Scientist: The target is a DUF2314 domain-containing protein from unclassified Caudoviricetes.

Target sequence: MLRQKISFINGEEMNRLHPATFEIPSENFRRNVPDGAYVKVGLKKEGEMSERFWAKVTKSRVVDGNIRYEAEVSNDLVFYNYKFGDKIGFGPENVLGYTEN

Starting nanobody, numbered sequentially along the chain: QVQLQESGGGLVQAGGSLTLSCAVSGLRVSRFDMGWFRQAPGKEREFVAAIDAPGGRTYYTDSVKGRFTISRDNAKNTVFLQMNSLKPEDTAVYYCAASTSGLLGDELPEEDVKYWGQGTQVTVSS

This is the structural model for those sequences.
């Protein structure tokens, strides 16, 4: 049974569980990431190492009342089979950090 | 096969300057958060400087701010550390480092480093 699913780290959940040690950007920032901004996101798979990386937000939209971001992978990943330029999608709960251009 | 190879270390008088280079193969320096760490005799390895992948923003430990400059040349796939106004306290083995996990605060966490160089000795004499 090899039902291992890759998912994005939920930073809101991690901050709730570990408020003193797992910091994330403010809710206002995470809900209002501008196009062109670089955000830190992370991938995880049960039983495997997680990997955090940069993603460049290219578009945001509202789906069923929830904000969703489209972004491009902006690192070469070591543990997961995503490559620079791959398109990914995530929500404000997945935004772990940011840097300005 | 990823290799990070440091060069440019040596013996220098206090107040002097050195440029360290890190020639990289097997990865693209523009696609990793790159950094420098150092380890003085009898001490734990410590963060010195980093340059992040997407924007090329630079980060420094407090003791080197204003004296050291990290940079990269993507065409040569090389990372540099310009060290000015060197002090005997800067004596250490300097290590080039590559990470995807990004910065925590103003530092690159050592536990997030994926690849290390072999190190180059810098000795600052009084």
């Amino acid at each position: 049974m090899l039902r291992q699913k890759i998912s994005f780290i939920n930073g809101e959940e991690m901050n709730r569980l570990h408020p003193a040690t797992f910091e994330i950007p403010s809710e206002n920032f995470r809900r209002n990431v501008p196009d062109g901004a670089y955000v830190k996101v992370g991938l995880k798979k049960e039983g495997e190492m997680s990997e955090r990386f940069w993603a460049k937000v290219t578009k945001s939209r509202v789906v069923d009342g929830n904000i969703r971001y489209e972004a491009e992978v902006s690192n070469d990943l070591v543990f997961y089979n995503y490559k620079f330029g791959d398109k990914i999608g995530f929500g404000p709960e997945n935004v772990l950090g940011y840097t300005e251009n | 096969q990823v290799q990070l190879q440091e060069s440019g270390g040596g013996l220098v008088q206090a107040g002097g300057s050195l440029t360290l280079s890190c020639a990289v193969s097997g990865l693209r320096v523009s696609r990793f958060d790159m950094g420098w760490f150092r380890q003085a005799p009898g001490k734990e390895r410590e963060f010195v400087a980093a340059i992040d992948a997407p924007g090329g923003r630079t980060y420094y430990t407090d003791s080197v701010k204003g004296r050291f400059t990290i940079s990269r040349d993507n065409a040569k796939n090389t990372v540099f550390l310009q060290m000015n106004s060197l002090k005997p306290e800067d004596t250490a083995v300097y290590y080039c480092a590559a990470s995807t996990s990004g910065l925590l605060g103003d530092e690159l966490p050592e536990e997030d480093v994926k690849y290390w160089g072999q190190g180059t000795q810098v000795t600052v004499s009084s």

The structures and binding effects discussed here are all computed rather than measured.

The first trial combines p.Ser101Ala, p.Glu107Arg and p.Lys114Tyr in the binder's CDR3. What happens?

Colleague: Predicted affinity increases, and this design becomes the incumbent. Lys114 lay against the target's Phe79, while Tyr114 also covers Val78, a hydrophobic patch that plausibly suits an aromatic ring. Position 101 trades contact with the target's Arg52 for a backbone hydrogen bond to Lys40, and the binder's Thr100 now meets the target's Asn75. Neither residue at 107 makes lasting contact. All three mutations carry forward, though none can be credited individually.

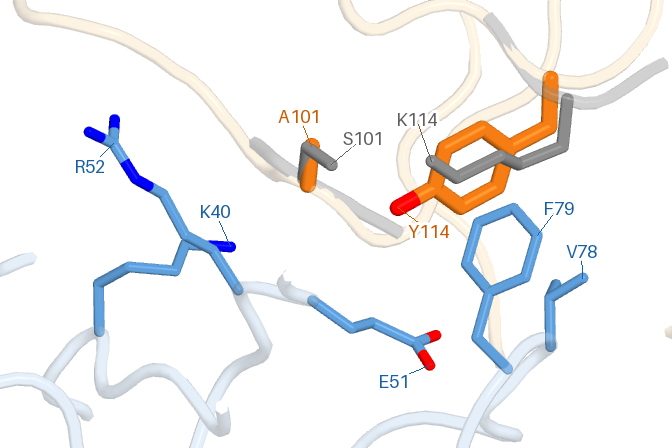
The binder's p.Lys114Tyr and p.Ser101Ala near target Lys40, Arg52, Val78 and Phe79, with old side chains gray, new ones orange and target residues blue. These views use one predicted model apiece and draw its polar contacts as dashes; the text goes by what most predictions agree on, which may be fewer bonds.

Scientist: What about p.Phe32Tyr in CDR1, p.Asp52Asn in CDR2 and p.Asp106Gly in CDR3?

Colleague: Together they are predicted to be harmless but no help, so the incumbent stays. Tyr32 keeps phenylalanine's contact with the target's Asp76 but loses Val78. Asn52 hydrogen-bonds to the target's Thr99 as aspartate did, and position 106 stays uninvolved. The binder's Ala101 gains a backbone bond to the target's Arg52, while its Arg28 loses a salt bridge to Asp76. Gains and losses may cancel.

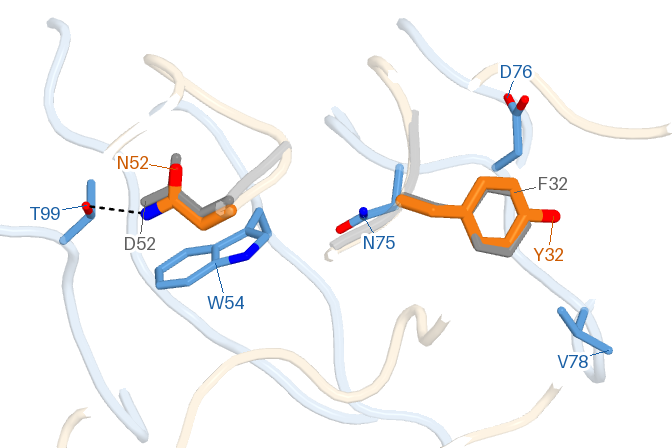
The mutations p.Phe32Tyr and p.Asp52Asn near target Asp76, Val78 and Thr99.

Scientist: And p.Arg31Asn alone, in CDR1?

Colleague: It is predicted to impair binding severely. Arg31 forms a salt bridge with the target's Asp76, rests against Asp76 and Phe84, and makes backbone hydrogen bonds to Asn75 and Asp76. The variant cannot be placed reliably, but short, neutral asparagine presumably supplies neither the charge nor the reach.

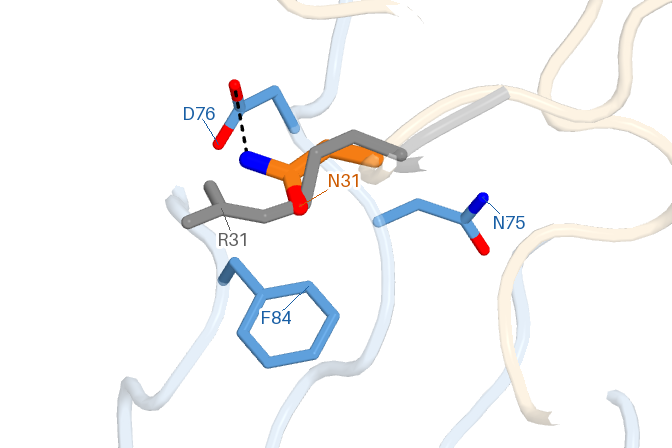
The mutation p.Arg31Asn beside target Asn75, Asp76 and Phe84.

Scientist: Suppose p.Arg28Trp in CDR1 accompanies p.Tyr114Asp and p.Tyr115Trp in CDR3.

Colleague: Predicted affinity decreases sharply, leaving no trustworthy arrangement of the complex. Tryptophan cannot reproduce Arg28's salt bridge to the target's Asp76. Both tyrosines touched the target's Val78, and Tyr114 also Phe79, an unwelcoming surface for a charged aspartate. Any of the three could be responsible.

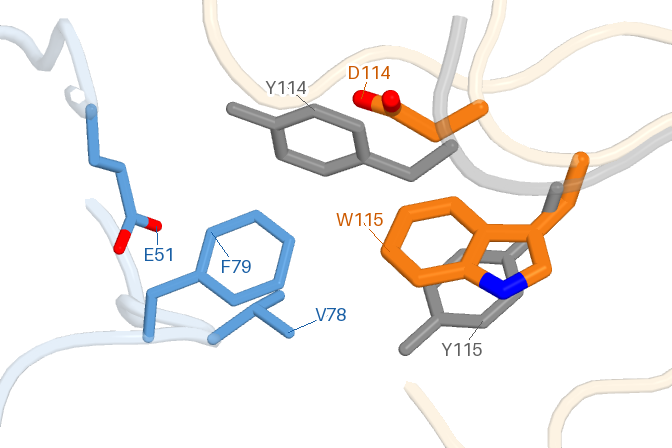
The mutations p.Tyr114Asp and p.Tyr115Trp near target Glu51, Val78 and Phe79.

Scientist: How does p.Thr100Phe fare in CDR3?

Colleague: It is predicted to be very harmful. Thr100 hydrogen-bonds to the target's Glu51 and nestles against Asn75. Phenylalanine lacks the hydroxyl and is much larger, so it probably fits this polar spot poorly, although the variant's position is too uncertain to confirm a clash.

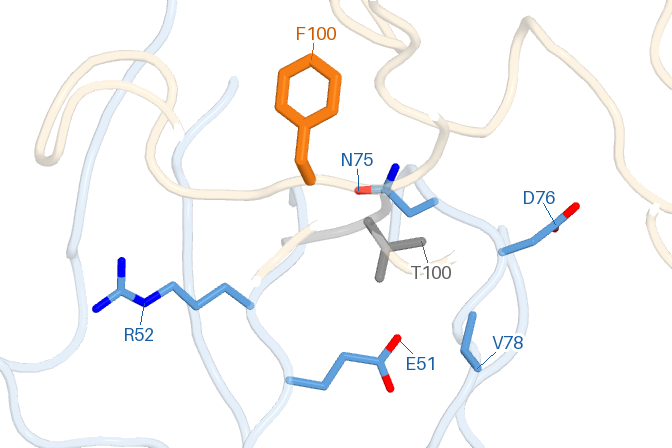
The mutation p.Thr100Phe overlaid on the incumbent's pose, near target Glu51, Arg52, Asn75 and Asp76.

Scientist: What does p.Arg31Leu do?

Colleague: It is predicted to diminish binding, though less than asparagine. Leu31 retains the backbone bond to the target's Asn75 and contact with Phe84, but loses its hold on Asp76, salt bridge included. The binder's Leu103 gains a backbone bond to the target's Lys40. Leucine seems to replace arginine's hydrocarbon stem while leaving the charge unmatched.

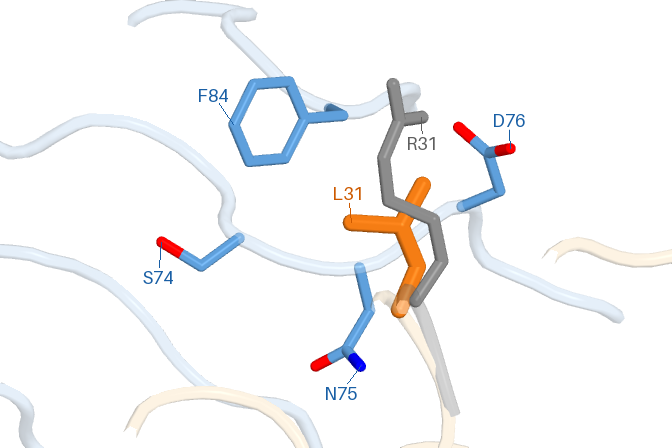
The mutation p.Arg31Leu beside target Asn75, Asp76 and Phe84.

Scientist: What if p.Asp52Asn is made by itself?

Colleague: Alone, it is predicted to boost binding, and it joins the incumbent. Both residues hydrogen-bond to the target's Thr99, and the binder's Leu103 picks up a backbone bond to Lys40. The contacts explain little here, but a neutral amide may be cheaper to bury than a carboxylate. Its earlier companions apparently masked the benefit.

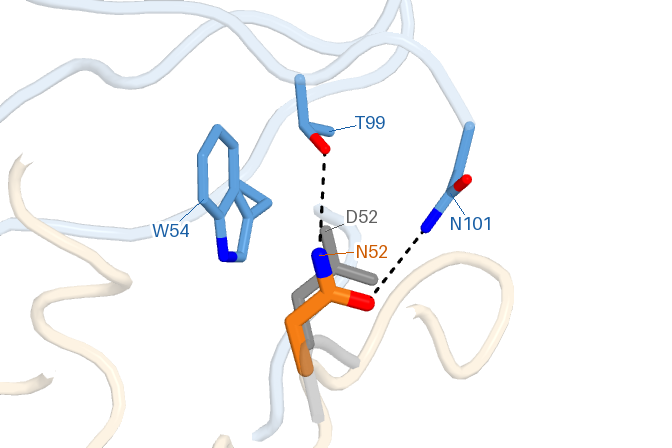
The mutation p.Asp52Asn near target Trp54, Thr99 and Asn101.

Scientist: Next come p.Arg28Thr, p.Ala101Ser and p.Tyr114Lys together.

Colleague: Predicted affinity decreases. Thr28 only grazes the target's Asp76, where arginine formed a salt bridge. Lys114 keeps Phe79 but gives up tyrosine's contacts with Glu51 and Val78. Ser101 preserves the backbone bonds to the target's Lys40 and Arg52 but no longer leans on Arg52. The binder's Thr100 also loses contacts, while its Tyr59 gains a hydrogen bond to Thr99. The blame cannot be divided.

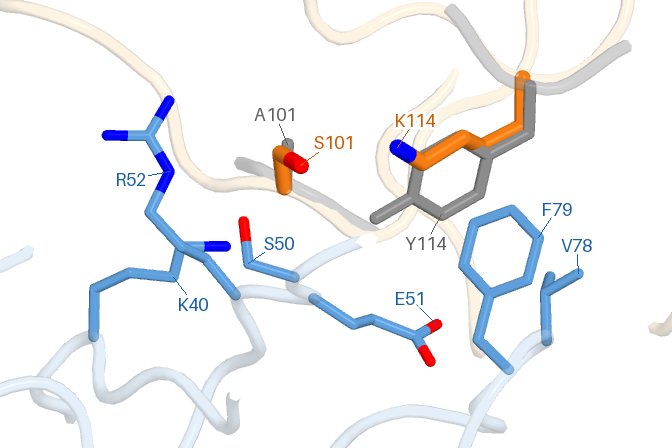
The mutations p.Tyr114Lys and p.Ala101Ser near target Lys40, Glu51, Arg52, Val78 and Phe79.

Scientist: And p.Tyr114Lys with p.Phe32Val and CDR2's p.Ala53Ser?

Colleague: That combination is predicted to impair binding greatly, and no dependable complex emerges. Phe32 and Tyr114 both met the target's Val78, so removing both rings may leave that patch poorly covered. Ala53 only brushed the target's Ser74 and Asn75, but its mutation could also contribute.

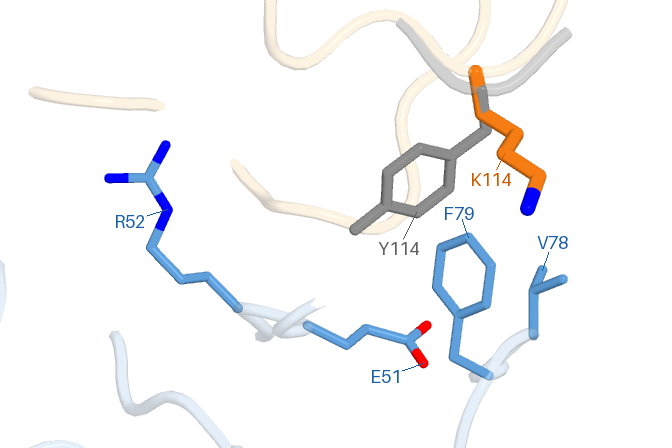
The mutation p.Tyr114Lys near target Glu51, Val78 and Phe79.

Scientist: How about p.Arg31His and p.Asp33Ser in CDR1, plus p.Tyr114Leu?

Colleague: Predicted affinity decreases steeply, and the binder's placement is uncertain. Histidine is shorter than arginine and mostly neutral, a poor substitute opposite the target's Asp76. The trial also removes the aspartate that hydrogen-bonded to the target's Trp54 and the ring over Val78 and Phe79, so no single cause stands out.

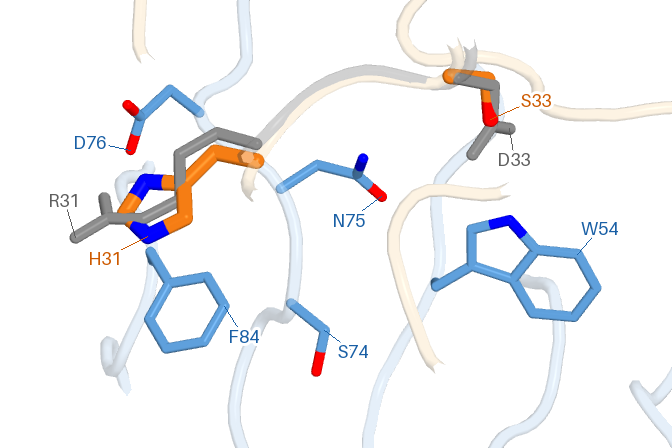
The mutations p.Arg31His and p.Asp33Ser near target Trp54, Asn75, Asp76 and Phe84.

Scientist: What comes of p.Gly56His in CDR2?

Colleague: It is predicted to be harmful. Neither residue holds any persistent contact with the target. Elsewhere, the binder's Tyr59 gains a hydrogen bond to Thr99, and its Tyr114 loses touch with Glu51. That hardly explains the result; perhaps the loop needs a backbone shape that glycine adopts more easily.

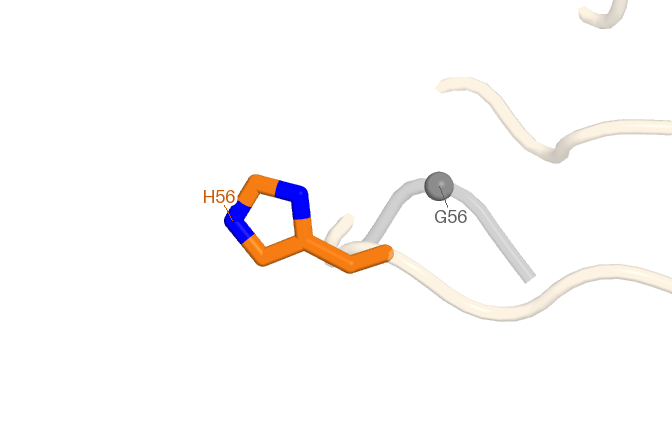
The mutation p.Gly56His, with no target residue near enough to be drawn.

Scientist: And next door, p.Gly55Ile?

Colleague: This one is predicted to improve binding and enters the incumbent. Gly55 just skimmed the target's Asn101, whereas Ile55 settles against Tyr38, Thr99, Glu100 and Asn101. The branched hydrophobic side chain probably fills space that glycine left empty, burying more surface.

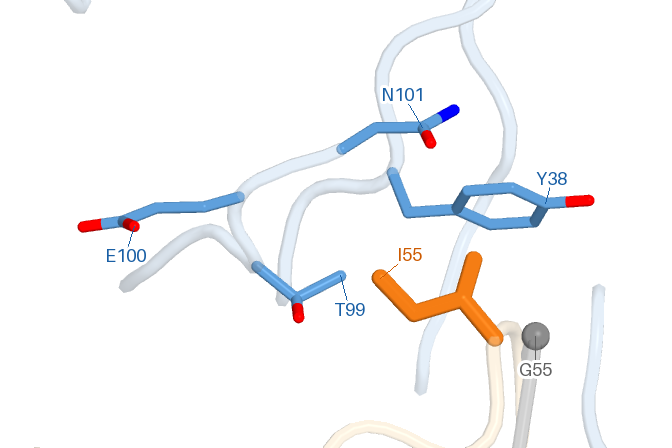
The mutation p.Gly55Ile beside target Tyr38, Thr99, Glu100 and Asn101.

Scientist: What does isoleucine do in CDR1, as p.Arg31Ile?

Colleague: There it is predicted to diminish binding. Ile31 keeps the backbone bond to the target's Asn75 and still touches Asn75, Asp76 and Phe84, but the salt bridge disappears. The binder's Phe32 also loses Asp76, while its Thr100 gains a hydrogen bond to Glu51. With so much of position 31's contact retained, the missing charge is the likeliest cause.

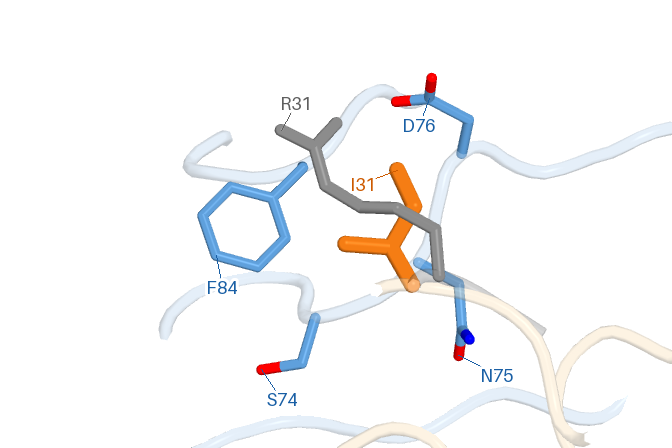
The mutation p.Arg31Ile beside target Asn75, Asp76 and Phe84.

Scientist: What happens with p.Ala101Ser on its own?

Colleague: Restoring the starting serine is predicted to be helpful, and this becomes the incumbent. Ala101 lay against the target's Lys40, Phe53 and Trp54, with a backbone bond to Lys40. Ser101 instead engages the target's Arg52, hydrogen-bonding through both its backbone and its hydroxyl. The binder's Thr100 gains bonds to Lys40 and Glu51, and its Asp33 a salt bridge to Lys40, while backbone bonds from Thr100 to Asn75 and Leu103 to Lys40 vanish.

The hydroxyl seems to favor a better seating of CDR3. Alanine may therefore have been a passenger in the first trial, though the surrounding sequence has since changed.

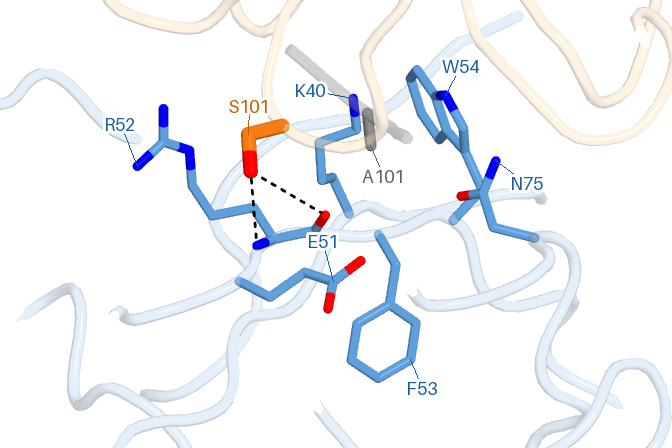
The mutation p.Ala101Ser near target Lys40, Arg52, Phe53 and Trp54.

Scientist: Consider p.Asp33Trp in CDR1 with p.Ala53Gln and p.Pro54Met in CDR2.

Colleague: They are predicted to impair binding badly, despite new contacts. Gln53 hydrogen-bonds to the target's Ser74 and Asn75, which alanine scarcely reached, and Met54 adds Thr99 to proline's contacts with Tyr38 and Trp54. However, Trp33 merely rests against Trp54, forfeiting aspartate's hydrogen bond there and its salt bridge to Lys40. Among other shifts, the binder's Arg31 loses its bond to Asn75, Asn52 its bond to Thr99, and Ile55 its contact with Tyr38. The combined bulk may displace well-fitted neighbors.

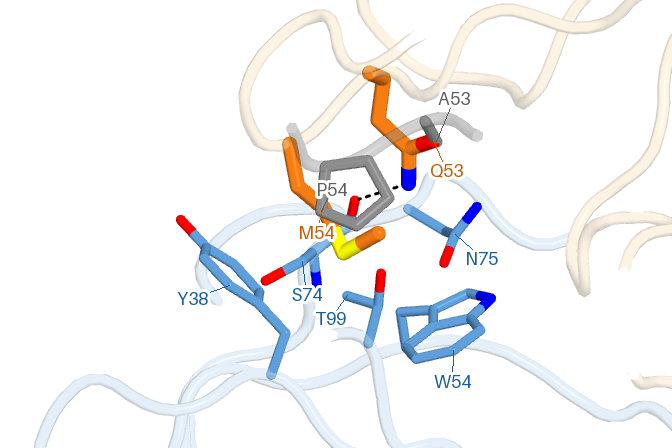
The mutations p.Pro54Met and p.Ala53Gln near target Tyr38, Trp54, Ser74, Asn75 and Thr99.

Scientist: And p.Asp112Tyr in CDR3?

Colleague: Predicted affinity decreases. Tyr112 lies against the target's Arg52 and hydrogen-bonds to it, but aspartate's salt bridge is gone. The binder's Leu104 also loses contact with Lys40 and Leu96, and small gains around the target's Thr99 and Glu100 do not compensate. Arg52 appears to prefer a compact, negative partner.

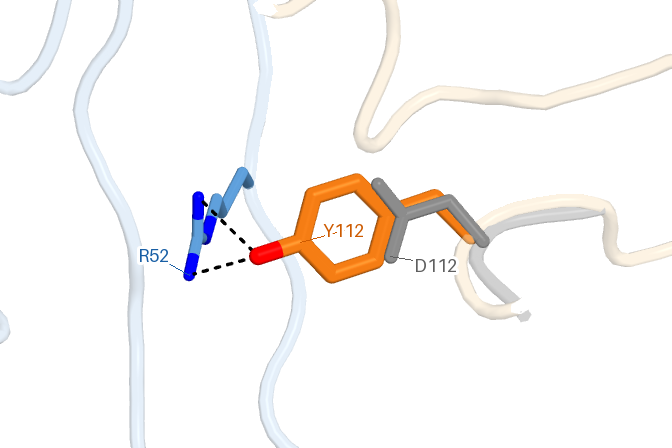
The mutation p.Asp112Tyr beside target Arg52.

Scientist: Which design is best overall?

Colleague: The one from trial 14, carrying p.Asp52Asn, p.Gly55Ile, p.Glu107Arg and p.Lys114Tyr, with serine back at 101. Its predicted binding is far better than the starting nanobody's, and its interface is modelled with confidence.

Its sequence is: QVQLQESGGGLVQAGGSLTLSCAVSGLRVSRFDMGWFRQAPGKEREFVAAINAPIGRTYYTDSVKGRFTISRDNAKNTVFLQMNSLKPEDTAVYYCAASTSGLLGDRLPEEDVYYWGQGTQVTVSS

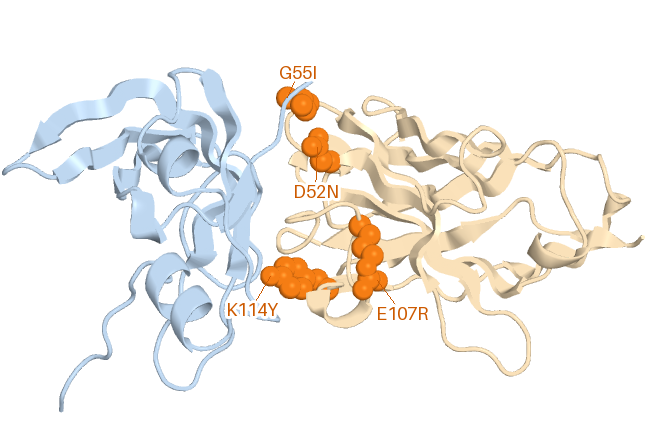
The whole final complex, with the target pale blue, the binder pale orange and side chains that differ from the start as orange spheres.

Scientist: So what does this target want from a binder?

Colleague: The predictions favor matched charges first. The binder's Arg31 pairs with the target's Asp76, and its Asp112 with the target's Arg52, each supported by single mutations. Arg28 opposite Asp76 and Asp33 opposite Lys40 fit the pattern, though they change only in combinations.

They also favor small hydroxyl-bearing residues at binder positions 100 and 101, bonding to the target's Glu51 and Arg52, and neutral asparagine at 52 facing Thr99. Hydrophobic bulk suits position 55, where isoleucine meets the target's Tyr38 and residues 99 to 101. Aromatic rings at 32, 114 and 115 cover the target's Val78, with Tyr114 reaching Phe79, although their individual worth is untested, as is that of Arg107.

The predictions argue against giving up the salt bridges, putting a large ring at 100, replacing Gly56 with histidine, or enlarging 33, 53 and 54 together. New contacts do not reliably make up for disrupting existing ones.